The target is a group 1 truncated hemoglobin from Planctomycetota.

Target sequence: MNDESKELFERLGGTEAIAEIVNEMYRRVLADEELGPFFKDIPMDRVRKMQLQFLASALDGPVEYTGAELSSVHAGRGITSRHFAKFCGHFADAMEDCGASKRDVDDALARLATYKDKITGDSNVDG

Starting minibinder: PSLEERIRAAEARIRLLQALHQEQIDFLREVEQEQLREARGKGSEAEIRDVESRFRFLFNIINLIADAVMDYNHRYLERLKRELAQ

The two are predicted to dock like this:
């Protein structure tokens, strides 16, 4: 193994474990009375499939790419800090249910926290 | 593989991940536009706002996941570049 990205991936149990975590996270999110309505009429089977392809590619070795610069994918400041916290909670619970250690859950949540202000738009600094 | 080859591979993977992320965004925009056309055809401003609100949340969640993955890969690339500079 010559790919450092697999350090967390290996601790979580590889592509199959990540697939289980993603599926469990969405099951919890869709059942959440506050978050579930956001997913109304979304083709979630297709969304989950694309997410798994993305994650599998993130863990594979080098590949060739010739595409163009991405459009702005960080637009949209409608998510509240509460909704973000609920989503992160479901993600953490899914990881725990799939066997992730407390260290790995904390590591994943810390990485997600670095993007909170960019996504929620509820920082007092901006207000 | 040499450190330079590993750096090039990490850069290529980052670009692939960006493209796959954009593909997800493009798909959800197509679904959003279809739902917006339906809501506009009904003349319902409440349904239009509902579609816009739901898709804004979905884009933010998809971007959150992608940003976490990209951050890990960028940190890996930065470590390799520091090793090369030594």
């Amino acid at each position: 193994m010559n790919d450092e990205s697999k350090e967390l991936f290996e601790r979580l149990g590889g592509t199959e474990a990540i697939a289980e975590i993603v599926n469990e996270m969405y099951r919890r999110v869709l059942a959440d009375e506050e978050l579930g309505p956001f997913f109304k009429d979304i083709p979630m089977d297709r969304v989950r499939k694309m997410q798994l392809q993305f994650l599998a590619s993130a863990l594979d070795g080098p590949v060739e790419y010739t595409g163009a610069e991405l459009s702005s994918v960080h637009a949209g400041r409608g998510i509240t800090s509460r909704h973000f916290a609920k989503f992160c909670g479901h993600f953490a619970d899914a990881m725990e249910d799939c066997g992730a250690s407390k260290r790995d859950v904390d590591d994943a949540l810390a990485r997600l926290a670095t993007y909170k202000d960019k996504i929620t738009g509820d920082s007092n600094v901006d207000g | 593989p040499s450190l330079e080859e590993r750096i090039r591979a990490a850069e290529a993977r980052i670009r692939l991940l960006q493209a796959l992320h954009q593909e997800q965004i493009d798909f959800l925009r197509e679904v959003e536009q279809e739902q917006l056309r339906e809501a506009r055809g009904k003349g319902s401003e409440a349904e239009i706002r509902d579609v816009e609100s739901r898709f804004r949340f979905l884009f933010n969640i998809i971007n959150l996941i992608a940003d976490a993955v990209m951050d890990y890969n960028h940190r890996y690339l930065e470590r390799l570049k520091r090793e090369l500079a030594q």

All structures and binding outcomes here are computed predictions rather than measurements.

Round 1 makes the change Ile61Leu in the binder's second helix, where isoleucine rests against target Phe87. The mutant looks like an improvement in predicted binding and becomes the parent sequence. Leucine still meets Phe87, but the binder shifts, bringing its Ala68 against target Leu112 and losing the hydrogen bond from its Gln24 to target Gln51. Leucine branches farther from the backbone than isoleucine, which may suit this aromatic surface.

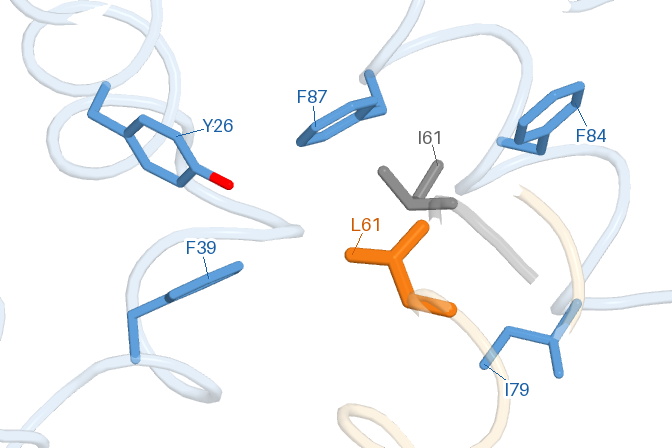
Ile61Leu, with the old side chain in gray, the new one in orange, and target residues including Phe39, Phe84 and Phe87 in blue. In every panel, a dashed line is a polar contact in that particular model; the text follows the consensus of the predictions, so the two can differ.

Round 2 tries Phe57Leu, one turn earlier, where the ring touches target Leu35, Phe38 and His83. Against the parent sequence, the variant loses heavily on predicted affinity and is dropped. Leucine keeps Phe38 and His83 but misses Leu35, and the binder moves, separating its Ala68 from target Leu112. The cost may lie in this repositioning as much as in the missing ring.

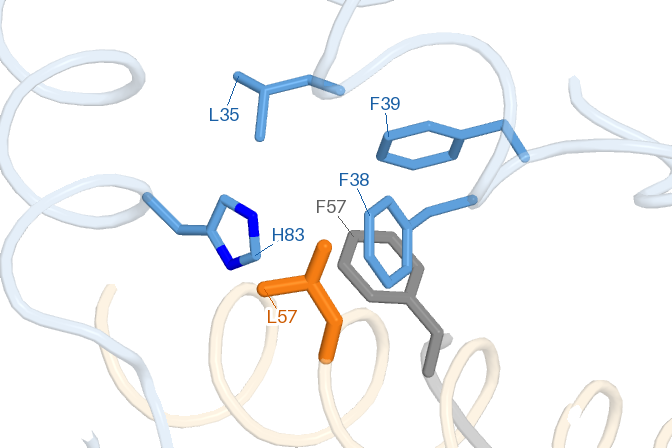
Phe57Leu beside target Leu35, Phe38, Phe39 and His83.

Round 3 combines Gln24Val in the first helix with Glu83Leu in the second. Binder Gln24 lies against target Met50, while Glu83 has no lasting contact. There is reason to expect that the pair makes binding weaker, and neither change is kept. Val24 still touches Met50, and Leu83 finds no partner. A short, branched side chain may fill position 24 poorly, though the two effects cannot be separated.

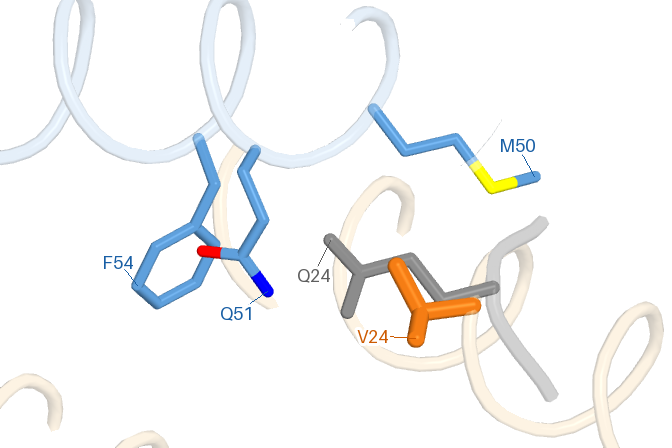
Gln24Val beside target Met50, Gln51 and Phe54.

Round 4 tests Arg75Asn, at a second-helix position with no consistent target contact. It would seem that the change leaves predicted affinity about where it was, so the parent sequence stands. Asparagine also stays clear of the target, which probably explains why removing the charge matters so little.

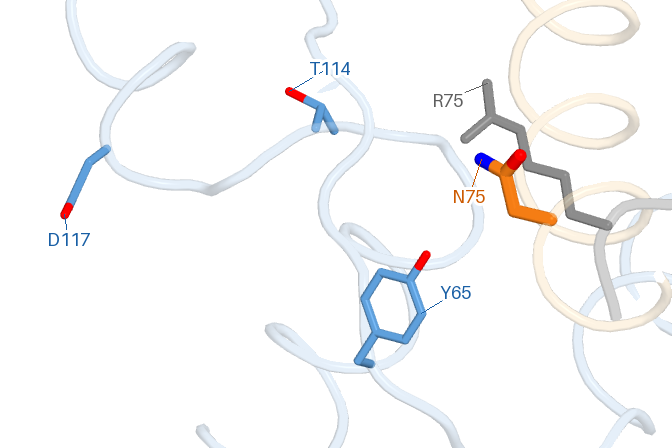
Arg75Asn with target Tyr65, Thr114 and Asp117.

Round 5 pairs Phe27Thr with Leu64Val. On the first helix, Phe27 covers target Pro43, Arg46 and Met50; on the second, Leu64 meets target Phe84 and Tyr115. If both changes were made, binding would be expected to stay much the same, and they are not adopted. The smaller residues give up Pro43 and Tyr115, while binder Glu30 gains a salt bridge to target Arg46 that may offset the lost packing.

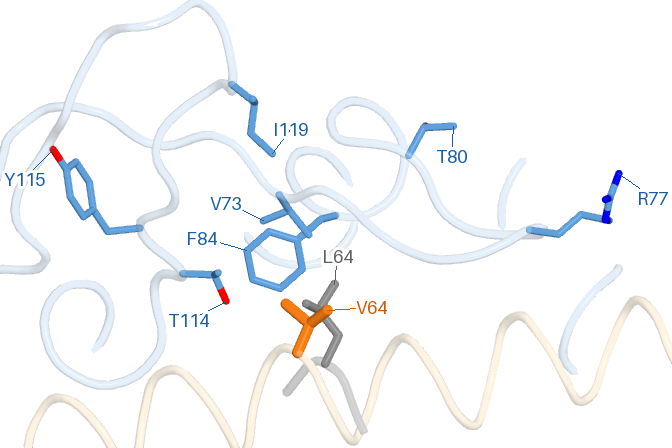
Leu64Val with target Val73, Phe84, Tyr115 and Ile119.

Round 6 makes Leu58Val in the second helix, where leucine sits against target Phe39 and Ile42. On this prediction, the change would make binding weaker, so leucine stays. Valine retains both partners, but the binder shifts, and its Ala68 and Tyr72 lose target Leu112 and Arg111, respectively. Accommodating the shorter side chain may cost this parent sequence contacts farther along the helix.

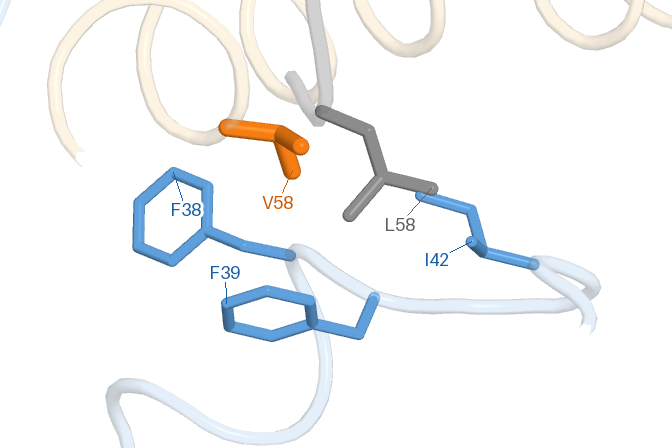
Leu58Val beside target Phe38, Phe39 and Ile42.

Round 7 tries Tyr72Trp. This second-helix tyrosine lies against target Glu64 and Arg111 and forms a hydrogen bond to the Glu64 backbone. The mutant looks like a step backward in modelled binding and is set aside. Tryptophan spreads over target Pro62, Val63 and Glu64 but loses both the hydrogen bond and Arg111. A larger ring apparently cannot replace a well-placed hydroxyl.

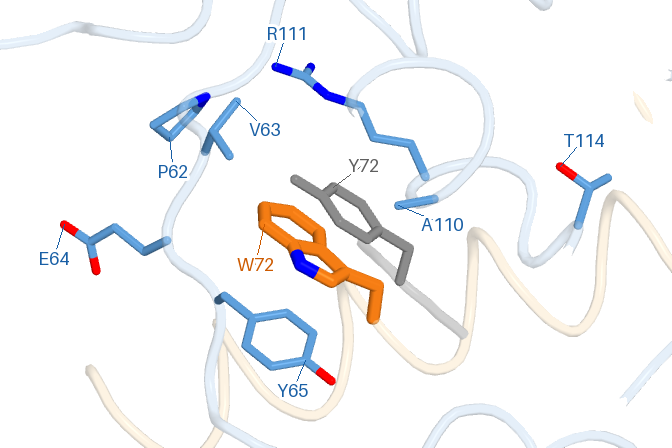
Tyr72Trp with target Pro62, Val63, Glu64 and Arg111.

Round 8 tests Leu61Val, at the binder leucine that touches target Phe87. Against the parent sequence, the variant loses on predicted affinity, and leucine is retained. Valine still reaches Phe87, but the binder's contacts from Ala68 to target Leu112 and from Tyr72 to target Arg111 disappear. Both valine and isoleucine branch next to the backbone and trail leucine, suggesting that shape matters here as well as hydrophobicity.

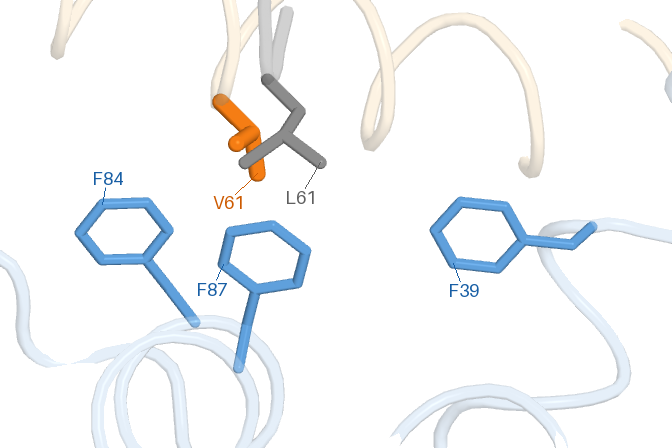
Leu61Val among target Phe39, Phe84 and Phe87.

Round 9 introduces Gln24Phe in the first helix, where glutamine touches target Met50. There is reason to expect that this makes binding stronger, and the variant becomes the parent sequence. The ring keeps Met50 and adds target Val47, which binder Phe27 now reaches too. A large nonpolar side chain plausibly covers this hydrophobic stretch of target helix better than polar glutamine or short valine.

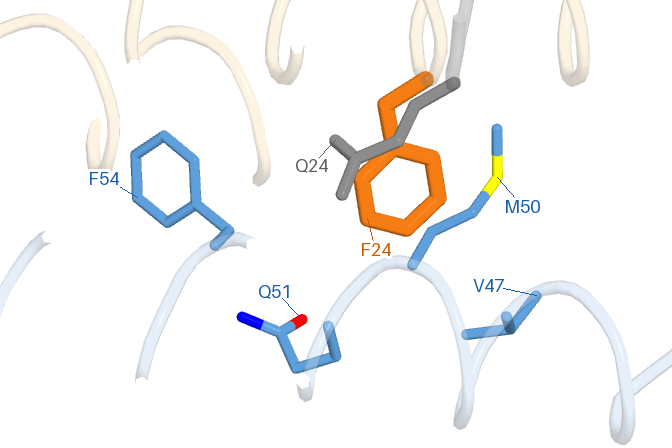
Gln24Phe beside target Val47, Met50, Gln51 and Phe54.

Round 10 makes Leu64Ser, at a binder leucine that now touches only target Phe84. It would seem that predicted affinity remains about where it was, and the change is not carried forward. Serine still meets Phe84, and neighboring binder Ile65 gains target Phe87. Leucine's hydrophobic bulk appears dispensable here.

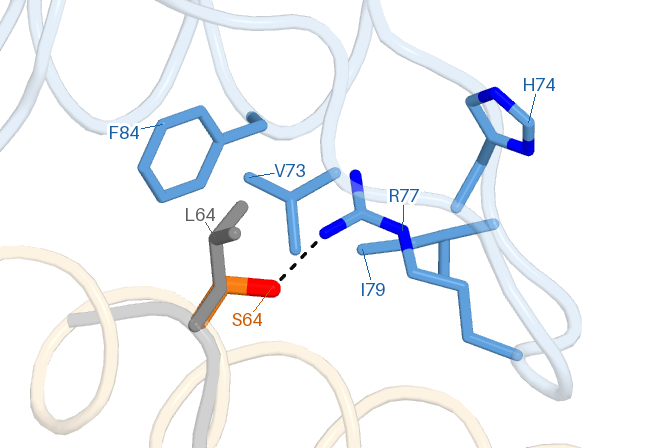
Leu64Ser with target Val73, His74, Ile79 and Phe84.

Round 11 combines Phe27Arg with Asp67Leu. Binder Phe27 spans target Pro43, Arg46, Val47 and Met50, while Asp67, on the second helix, has no regular partner. If these changes were made, predicted binding would be severely compromised, so both are discarded. Arg27 keeps only Met50, and Leu67 meets target Val73 and Tyr115. The binder also moves, pulling its Leu58 and Leu61 off target Phe39 and Phe84. A positive charge near target Arg46 may be unfavorable, but the new leucine could equally drive the movement.

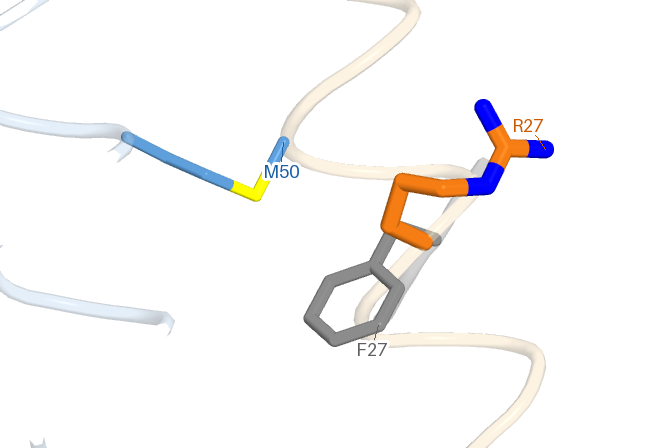
Phe27Arg near target Met50, with the old binder superimposed on the new pose.

Round 12 tries Ala68Ile in the second helix, where alanine touches target Leu112. On this prediction, the change would make binding weaker, and it is rejected. Isoleucine keeps Leu112 and adds target Leu70, Val73, Phe84 and Ala113, so the contacts alone do not explain the result. Its branched bulk may be awkward at such close quarters.

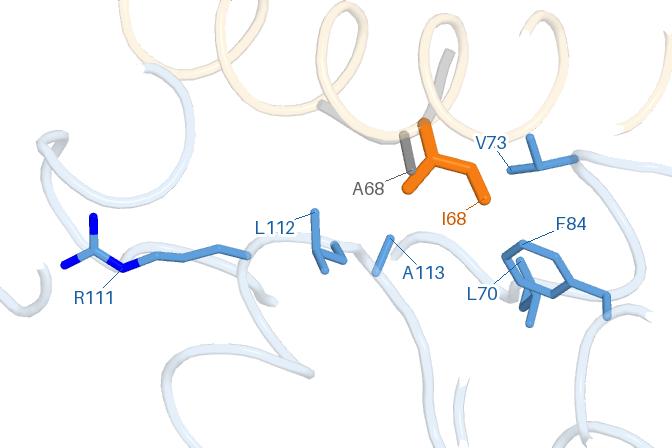
Ala68Ile among target Leu70, Val73, Phe84, Leu112 and Ala113.

Round 13 pairs Phe57Ser with Ala68Asn. Binder Phe57 lies against target Phe38 and His83, and Ala68 against target Leu112. The double mutant looks like an improvement in predicted binding and becomes the parent sequence. Ser57 keeps only Phe38, while Asn68 touches target Leu112 and Ala113 and forms a hydrogen bond to the Leu112 backbone. Binder Phe27, Leu28 and Val31 also close onto target Ile42. The hydrogen bond may help, but neither change can be credited alone. Despite round 2, position 57 evidently needs no ring in this setting.

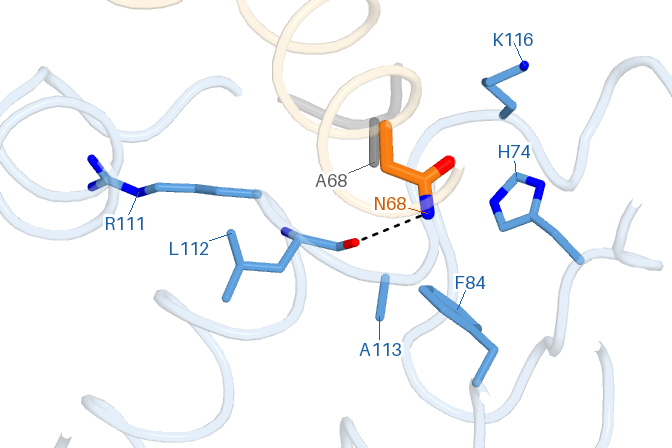
Ala68Asn with target Phe84, Arg111, Leu112 and Ala113.

Round 14 combines Leu64Ser with Asn68Ser, replacing the binder residues that touch target Phe84 and bond to the target Leu112 backbone, respectively. Against the parent sequence, the variant roughly ties on predicted affinity and is not adopted. Ser64 keeps Phe84, and Ser68 preserves the hydrogen bond while giving up packing against target Leu112 and Ala113. That bond may be the more useful part of what asparagine provides.

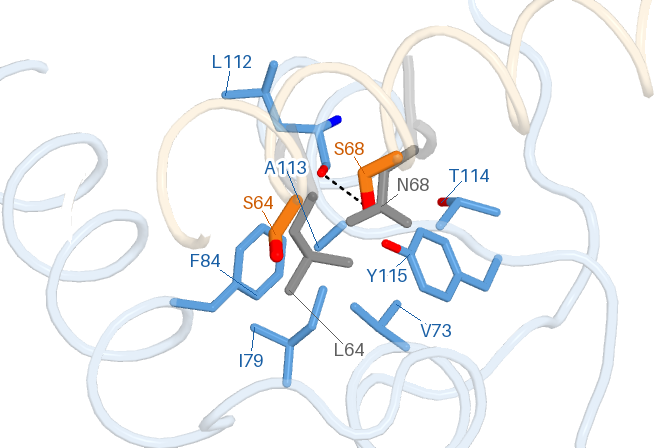
Asn68Ser and Leu64Ser with target Phe84, Leu112 and Ala113.

Round 15 tests Leu64Tyr, again opposite target Phe84. There is reason to expect that it makes binding neither stronger nor weaker, so leucine remains. Tyrosine touches Phe84 and finds no further partner. With serine and tyrosine both tolerated, this position seems largely indifferent to size.

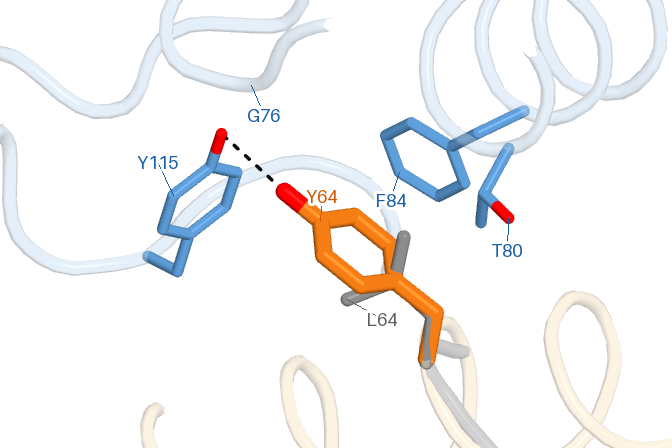
Leu64Tyr with target Gly76, Thr80, Phe84 and Tyr115.

Round 16 makes Phe24Asn, where the binder's ring now covers target Val47, Met50 and Gln51. It would seem that the change leaves predicted affinity lower, and phenylalanine is kept. Asparagine reaches only Met50, and binder Phe27 and Val31 lose target Ile42. Together with the glutamine and valine variants, this suggests that position 24 benefits from both reach and nonpolar surface.

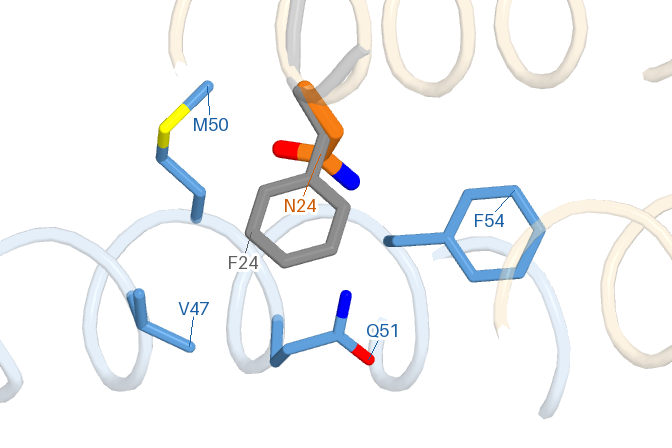
Phe24Asn beside target Val47, Met50, Gln51 and Phe54.

Round 17 tries Asp71Asn, at a second-helix aspartate lying against target Tyr115. If this change were made, modelled binding would be essentially untouched, and the parent sequence stands. The similarly shaped asparagine keeps the contact, so the negative charge probably contributes little.

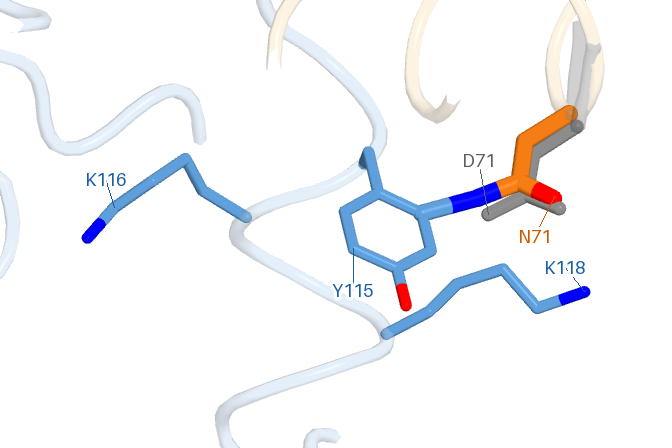
Asp71Asn with target Tyr115, Lys116 and Lys118.

Round 18 combines Arg13Lys with Leu58Val. On the first helix, Arg13 forms a hydrogen bond to the backbone of target Asp60; on the second, Leu58 touches target Phe39. On this prediction, the pair would make binding little different, and it is not kept. Lys13 bonds to the backbones of target Ser57 and Asp60, while Val58 meets target Phe38 and Phe39. Valine alone was unfavorable in round 6, so either lysine compensates or the newer parent sequence accommodates it better.

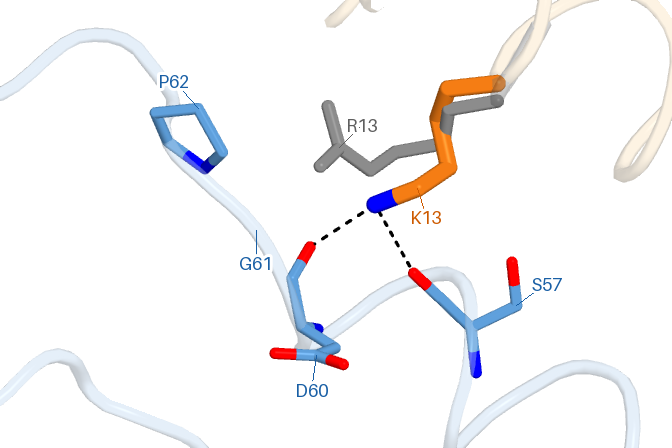
Arg13Lys with target Ser57, Asp60, Gly61 and Pro62.

Round 19 tests Arg54Gln in the second helix, where arginine lies along target Phe38 and Lys40. The mutant looks like a wash in predicted binding, so arginine stays. Glutamine forms hydrogen bonds to the backbones of both residues, but binder Gln35 loses its own bond to target Lys40, and binder Phe27 and Val31 leave target Ile42. The gains and losses may cancel.

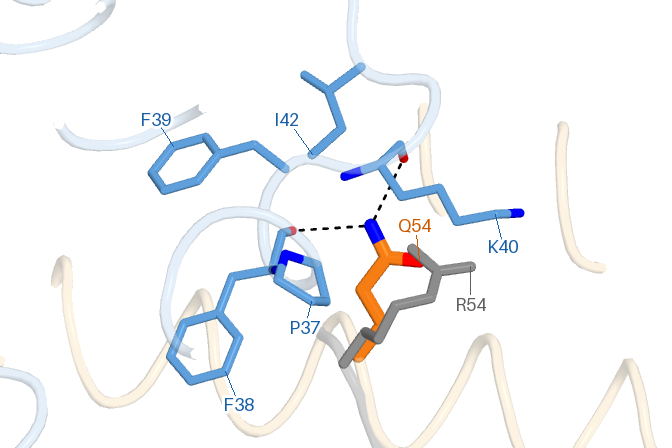
Arg54Gln with target Phe38, Lys40 and Ile42.

The best design is the parent sequence established in round 13, which carries Gln24Phe, Phe57Ser, Ile61Leu and Ala68Asn. Its predicted binding is far better than that of the starting minibinder, and its interface is modelled with confidence.

Final sequence: PSLEERIRAAEARIRLLQALHQEFIDFLREVEQEQLREARGKGSEAEIRDVESRFRSLFNLINLIADNVMDYNHRYLERLKRELAQ

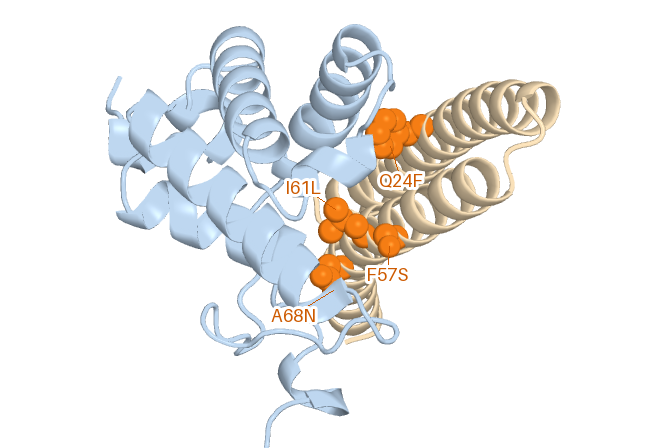
The final complex, with the target in pale blue, the binder in pale orange, and the side chains that differ from the start as orange spheres.

For this target, the predictions favor well-fitted hydrophobic side chains on both binder helices, flanked by hydrogen bonds to the target backbone. On the first helix, they favor phenylalanine at position 24, covering target Val47, Met50 and Gln51, over shorter or polar residues. Binder Leu17 and Leu20 against target Phe54, and Phe27, Leu28 and Val31 around target Ile42, extend that surface, although none is varied alone. On the second helix, leucine is preferred at 61, against target Phe84 and Phe87, and is the safer choice at 58, against target Phe39.

Farther along, the predictions favor a compact polar residue at binder position 68 that can bond to the target Leu112 backbone, a benefit seen only alongside serine at 57. They also favor tyrosine at 72, bonding to the target loop at Pro62 and Glu64. Binder positions 54, 64, 71 and 75 tolerate the substitutions tried. The choices to avoid are valine or isoleucine at 61, isoleucine at 68, tryptophan at 72 and, above all, leucine at 57 or arginine at 27 together with leucine at 67.